The target was a glutaredoxin domain-containing protein from Saccharomycetaceae.

Target sequence: MVSQETINHVKDLINEKDVFVASKSYCPYSKAALNTLFTELNVPTSKALVLQVNQLPEGSDIQDALLELTGQRTVPNIYIKGKHIGGNDDLQILKQSGKLEKLLEGILE

Starting antibody Fv, with heavy chain (HC) and light chain (LC) each numbered sequentially: VH: EVQLVESGGGLVQPGGSLRLSCAASEFTLSDYEMSWVRQAPGKGLEWVSVIEDDRSTYYADSVKGRFTISRDSSKNTLYLQMNSLRAEDTAVYYCARHNESRGLDYWGQGTLVTVSS VL: DIQMTQPPSPLFASVGDRVTITCRASQSIFKYLAWYQQKPGKAPKLLIYKTIILQSGVPSRFSGSGSETEFTLTISSLQPDDFATYYCQQHYGYISTFGQGTKVEIK

In silico complex, binder last:
Amino acid sequence: MVSQETINHVKDLINEKDVFVASKSYCPYSKAALNTLFTELNVPTSKALVLQVNQLPEGSDIQDALLELTGQRTVPNIYIKGKHIGGNDDLQILKQSGKLEKLLEGILE
Amino acid sequence: EVQLVESGGGLVQPGGSLRLSCAASEFTLSDYEMSWVRQAPGKGLEWVSVIEDDRSTYYADSVKGRFTISRDSSKNTLYLQMNSLRAEDTAVYYCARHNESRGLDYWGQGTLVTVSS
Amino acid sequence: DIQMTQPPSPLFASVGDRVTITCRASQSIFKYLAWYQQKPGKAPKLLIYKTIILQSGVPSRFSGSGSETEFTLTISSLQPDDFATYYCQQHYGYISTFGQGTKVEIK
Repeated sequence: MVSQETINHVKDLINEKDVFVASKSYCPYSKAALNTLFTELNVPTSKALVLQVNQLPEGSDIQDALLELTGQRTVPNIYIKGKHIGGNDDLQILKQSGKLEKLLEGILE
Repeated sequence: EVQLVESGGGLVQPGGSLRLSCAASEFTLSDYEMSWVRQAPGKGLEWVSVIEDDRSTYYADSVKGRFTISRDSSKNTLYLQMNSLRAEDTAVYYCARHNESRGLDYWGQGTLVTVSS
Repeated sequence: DIQMTQPPSPLFASVGDRVTITCRASQSIFKYLAWYQQKPGKAPKLLIYKTIILQSGVPSRFSGSGSETEFTLTISSLQPDDFATYYCQQHYGYISTFGQGTKVEIK
């Protein structure tokens, strides 16, 4: 089971940068979310932390901690300015409504 | 378009074994979570098993220890090995693909398994 | 396991009616609730997932609401094509479960 130590560590990771994404390098939905953030909207990589959890020994523990924190274990798992956005489907809904660009104000400038 | 085609159903005696196949086209099966869902005649849907993209597997209690989900990436095919079959396993078996949130967005048309003496 | 409960079938309705179907979870599943439509002899079809997200190609007369343990599927104006059985499914955990189904029949 996921430890409180791991949960606390993930909370710190979420708040380290303006944008946090737990991802898997082969996941089509992770790739779509990263493309939207970093290619389409040009979020600076210096303001984001992207974890490829399939490439980390502790990756499964990170996903378990995210499940405990949010109810979501799946990737992509996205936070912006400490707020849980959800997955790629949530991100695309925010983008289509124009709310994503608003949320990213100050990050893109 | 995404397609899932089940095969391998049929009539089998109690205690027998059967292997179901689900051929996928228009997507790479191993990149997605995949489930088997069954429906006994005149009854509702019952989730049976899932294989995750990382090959982790989970089973409904009713089939645990008797059924094994697997896949062959080179054939883009999902399998369900069913052992120690019982009359209550009689159902149409569907394979289905999970979307990113584990909703089942694509389904095959199903294959009938009948367990009867 | 998380049990999903739907009201007894059938639900009788007429074309043009606003139809609501409820679903209750035995514990919180947050927003991870999906709705499926099934017609006799056919595979189920995903309508809605994450409580409110409409699957591509699904008519806008279908909508979902709820959270935690109480969820509702609404058909704003029932069409002839909508007479079918509707299943809810929790898709929160590794172990998924369906409700028993609610059949919408012509009144």

All structures and binding outcomes here were predicted by computation, and none was measured.

The binding call for LC Y92T was no predicted change from the starting design, which served as the reference. The tyrosine had rested against target L67 and G71, whereas threonine only grazed them. That ring apparently contributed little, although new contacts from HC E100 to target G87 and LC Y49 to target D89 may have compensated.

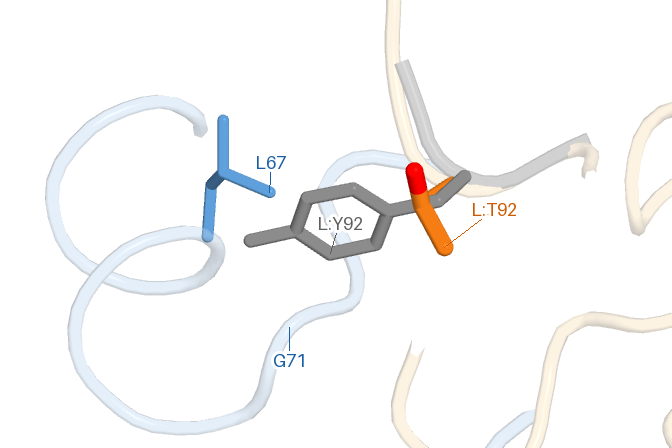
LC Y92T near target L67 and G71, with the old side chain gray, the new one orange and target residues blue. Dashes in these pictures mark polar contacts in a single prediction; the text counts only contacts that most of the models share.

With LC Y49G, predicted affinity decreased relative to the reference. This framework tyrosine had only brushed target D89, yet its removal also cost the HC E100 and S101 contacts with D89. New polar contacts to target Y29, R73 and T74 did not make up the difference. The ring probably helped position the neighboring CDR-H3 loop.

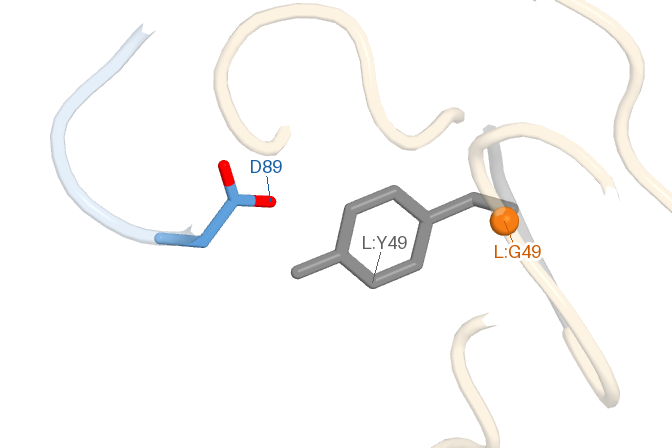
LC Y49G beside target D89.

The HC D54W+S101R form was predicted to perform far worse than the reference. D54 had sat at the fringe of target K24 and Y26, while S101 had hydrogen-bonded to target D89. The variant could not be placed reliably on the target. Arginine might seem a natural partner for D89, but either bulky replacement could have crowded the interface.

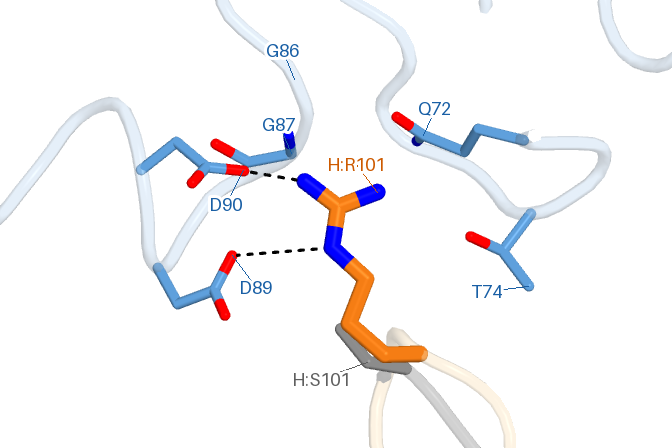
HC S101R with target Q72, T74, G86, G87, D89 and D90.

In the mutant HC Y32V+R97V with LC K50Y+Y94D, modelled binding was greatly diminished, and no dependable complex emerged. In the reference, HC Y32 had lain against target P28 and Y29, LC K50 had formed salt bridges with target D89 and D90, and LC Y94 had hydrogen-bonded to target R73. Losing ring surface and charge pairing together was plausibly too much.

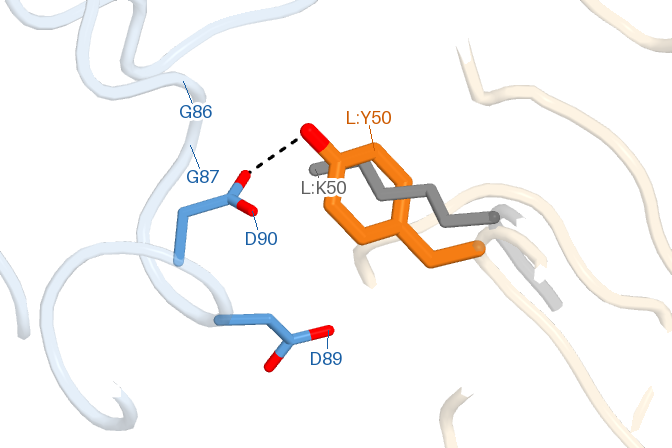
LC K50Y with target G86, G87, D89 and D90.

The read on LC Y92R was probably no real difference in predicted affinity. Arginine kept the contact with target G71 but not L67. Since tyrosine, threonine and arginine fared alike, this CDR-L3 position seemed tolerant of both size and charge.

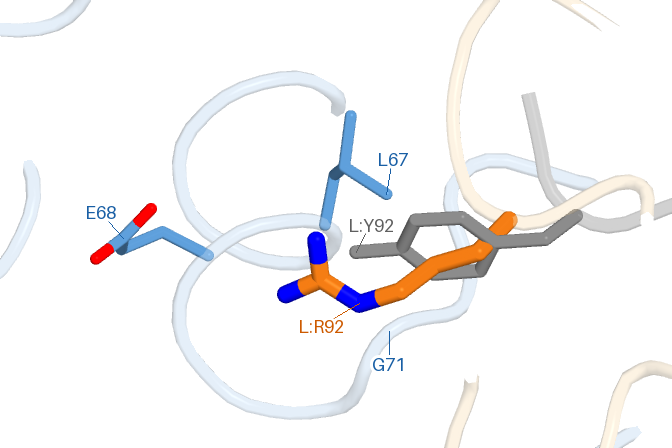
LC Y92R near target L67, E68 and G71.

Swapped into the reference, HC Y32R+D53N+E100D with LC Y92W severely impaired predicted binding and left the pose uncertain. HC D53 had made a salt bridge to target K24, which neutral asparagine could not reproduce. HC E100 had hydrogen-bonded to the backbone of target N88 and D89, perhaps beyond the reach of a shorter aspartate. The HC Y32 ring was also gone, so no single cause could be identified.

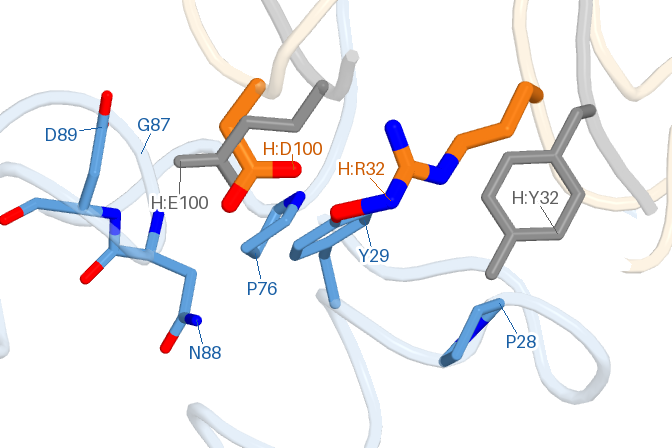
HC E100D and Y32R with target P28, Y29, P76, G87, N88 and D89.

The computed call for HC D31N+R97G was a loss. D31 had touched target P28, and R97 had only skimmed target Y29. The variant gave no trustworthy pose to inspect. Glycine may have loosened the base of CDR-H3, but its effect was not separated from that of the asparagine.

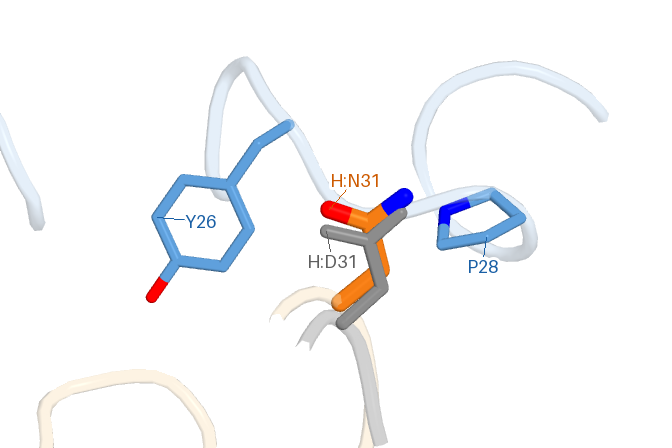
HC D31N near target Y26 and P28.

With HC D31F, predicted affinity increased, and this design became the reference. Aspartate had contacted only target P28, while phenylalanine lay against both Y26 and P28. Tyrosine and proline rings offer nonpolar faces, which likely suited an aromatic partner better than a carboxylate. The gain came despite lost contacts from HC R102 to target T74 and from LC F30 and Y32 to target G71.

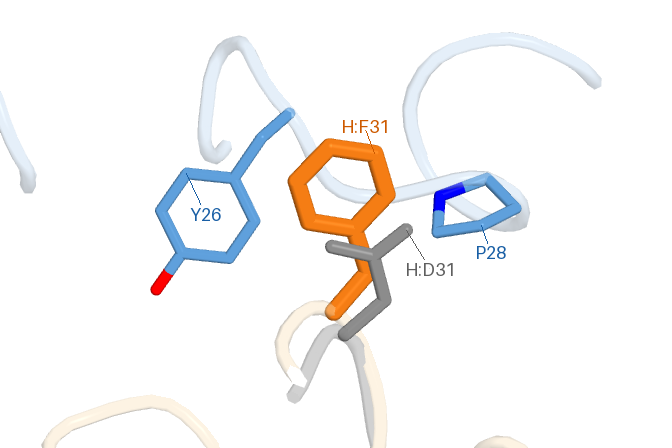
HC D31F with target Y26 and P28.

The HC R55G+G103A form performed better than the reference in the prediction, and both replacements were carried forward. Neither position touched the target consistently before or after, although HC R102 regained its contact with target T74. A change in loop shape or flexibility was possible, but the contacts did not settle the reason.

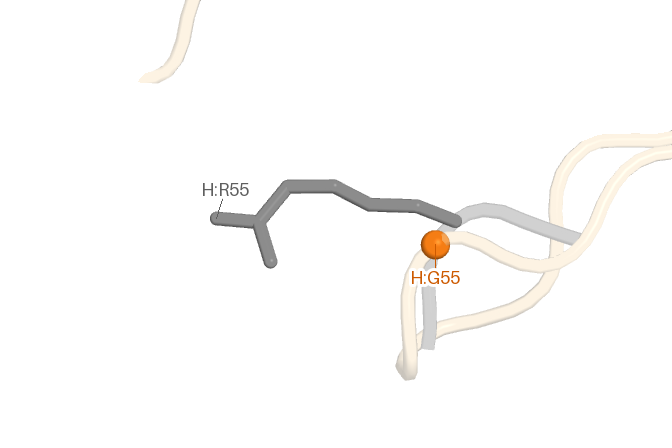
HC R55G, with no target residue close enough to be drawn.

For the mutant HC F31W+E100R with LC K31H+K50R, computed binding was sharply diminished, with no credible docking arrangement. HC E100 had sat close to the like-charged target D89, so reversing its charge might look attractive. However, arginine cannot accept backbone hydrogen bonds as glutamate does. That was one possible cause, alongside the larger ring at HC 31 and the altered salt-bridge partner at LC 50.

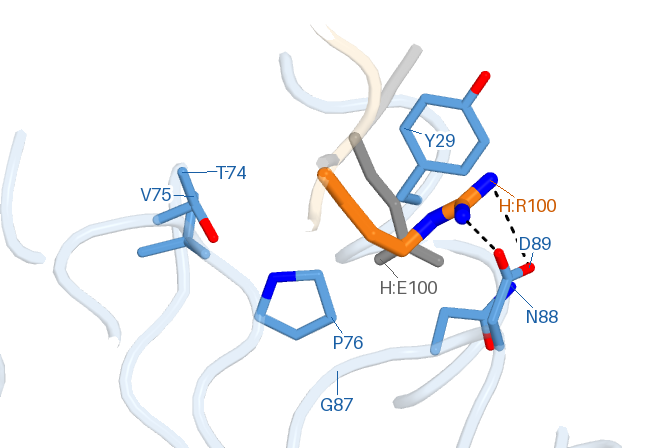
HC E100R with target Y29, T74, V75, P76, G87, N88 and D89.

The read on HC R102L was probably no real change in modelled affinity, so the reference stayed. Leucine leaned on target T74 just as arginine had. This suggested that the contact depended on the hydrocarbon part of the side chain and needed no positive charge.

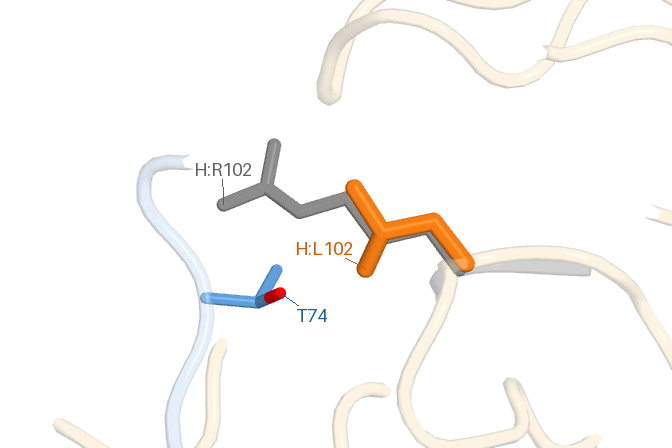
HC R102L beside target T74.

Introduced together, HC E33D+R102L and LC F30K+Y94E boosted predicted binding, and all were kept in the new reference. HC L102 retained the T74 contact, HC D33 made no lasting contact, and LC K30 just reached target G71. LC E94 gave up the tyrosine's hydrogen bond to target R73 without forming a stable salt bridge. These contacts did not explain the gain, and R102L alone had made no difference.

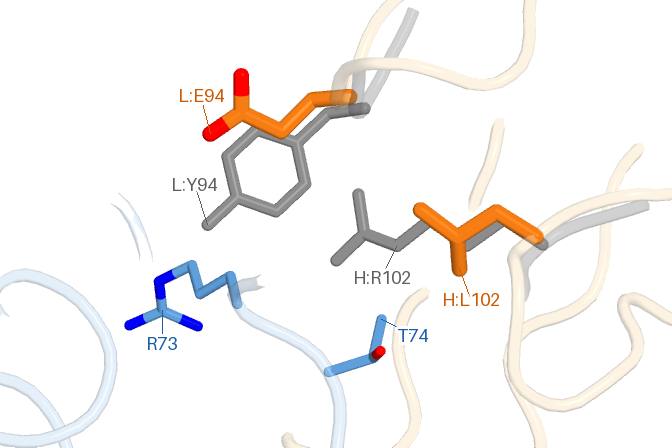
HC R102L and LC Y94E with target R73 and T74.

The call for HC Y32W with LC Y32Q was a large predicted loss. Tryptophan still covered target P28 and Y29, while glutamine lost the LC tyrosine's light touch on target G71 and Q72. More tellingly, HC E100, HC S101 and LC K50 all lost interactions with target D89. Either replacement may have shifted the binder away from that residue.

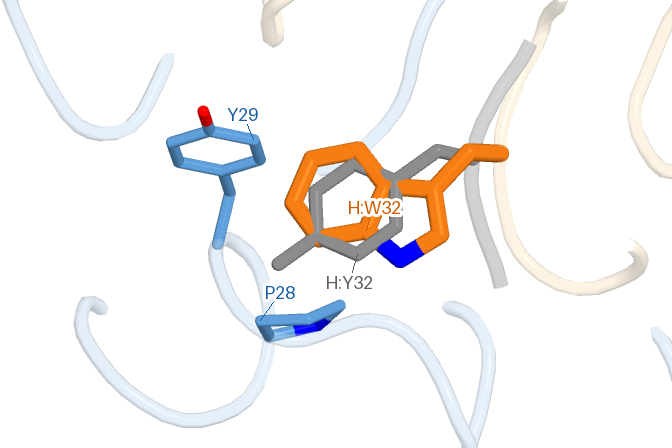
HC Y32W with target P28 and Y29.

With HC Y32V+N99G and LC Y32K+Y49L, computed affinity fell below that of the reference. HC V32 reached target P28 but no longer Y29. LC Y49, which in this reference hydrogen-bonded to target D89, became a leucine that scarcely met it. The other replaced positions had been marginal contacts, so the loss of these tyrosines was a reasonable but unproven explanation.

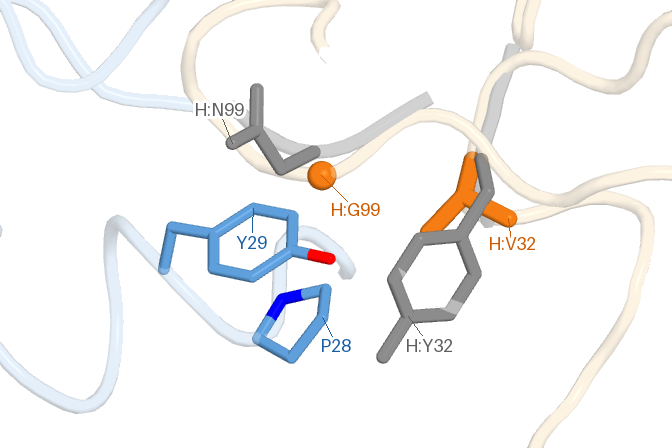
HC Y32V and N99G with target P28 and Y29.

The LC Y49E+K50R+I53L+Y92Q form was expected to bind worse than the reference. E49 put a negative charge beside target D89, and R50 kept the salt bridge to target D90 but not D89. L53 only grazed target I93, whereas isoleucine had fitted against both D89 and I93. HC S101 also lost its hydrogen bond, so the damage appeared to center on D89.

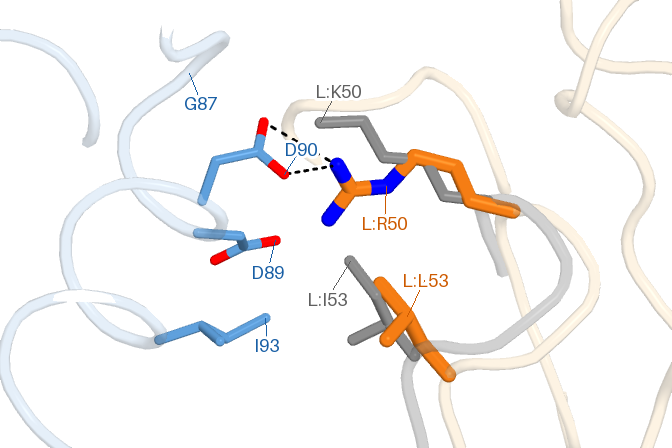
LC K50R and I53L with target G87, D89, D90 and I93.

In the mutant HC D53E+N99H+S101W with LC I53A, predicted binding was greatly diminished. HC E53 preserved the interactions with target K24 and Y26, and HC W101 added contacts with target Q72, G86 and G87 while still hydrogen-bonding to D89. However, LC A53 lost touch with the target, and HC E100 and LC K50 no longer fitted snugly against D89. The extra tryptophan surface may have come at the expense of the existing fit.

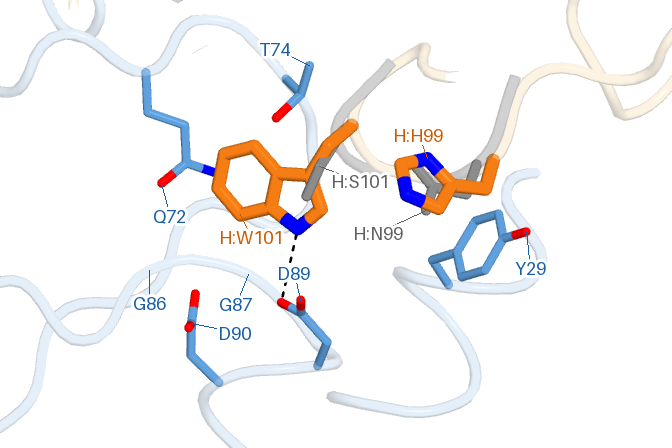
HC S101W and N99H with target Y29, Q72, T74, G86, G87, D89 and D90.

The best design overall carried HC D31F+E33D+R55G+R102L+G103A and LC F30K+Y94E. It was predicted to bind far better than the start, with a confidently modelled interface.

Final sequence: VH: EVQLVESGGGLVQPGGSLRLSCAASEFTLSFYDMSWVRQAPGKGLEWVSVIEDDGSTYYADSVKGRFTISRDSSKNTLYLQMNSLRAEDTAVYYCARHNESLALDYWGQGTLVTVSS VL: DIQMTQPPSPLFASVGDRVTITCRASQSIKKYLAWYQQKPGKAPKLLIYKTIILQSGVPSRFSGSGSETEFTLTISSLQPDDFATYYCQQHYGEISTFGQGTKVEIK

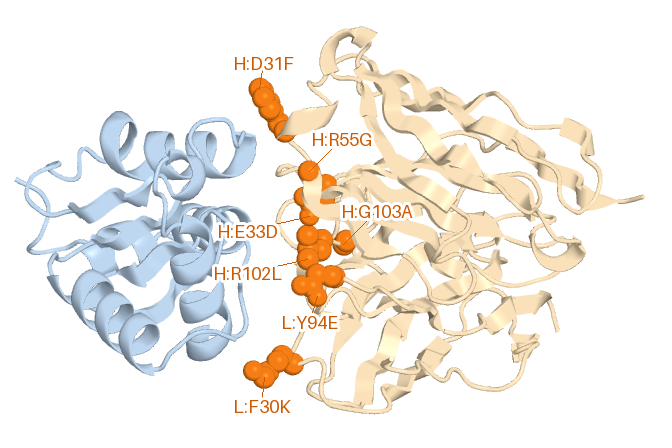
The final complex, with the target pale blue, the binder pale orange and side chains that differ from the start shown as orange spheres.

Taken together, the predictions favored a binder that gripped two regions of this target. At target K24, Y26, P28 and Y29, they favored phenylalanine at HC 31, tyrosine at HC 32 and an acid at HC 53 to pair with K24. Around target N88, D89, D90 and I93, they favored HC E100 for backbone hydrogen bonds, HC S101 and LC Y49 as hydrogen-bond donors, LC K50 for salt bridges and LC I53 for nonpolar contact. Between these regions, leucine or arginine at HC 102 served for target T74, while LC 92 tolerated varied side chains.

The clearest thing to avoid was stripping the side chain from LC 49. Designs that put an acid there, enlarged HC 101, or replaced HC Y32, HC E100 or LC K50 also lost predicted affinity, though always in combination with other replacements.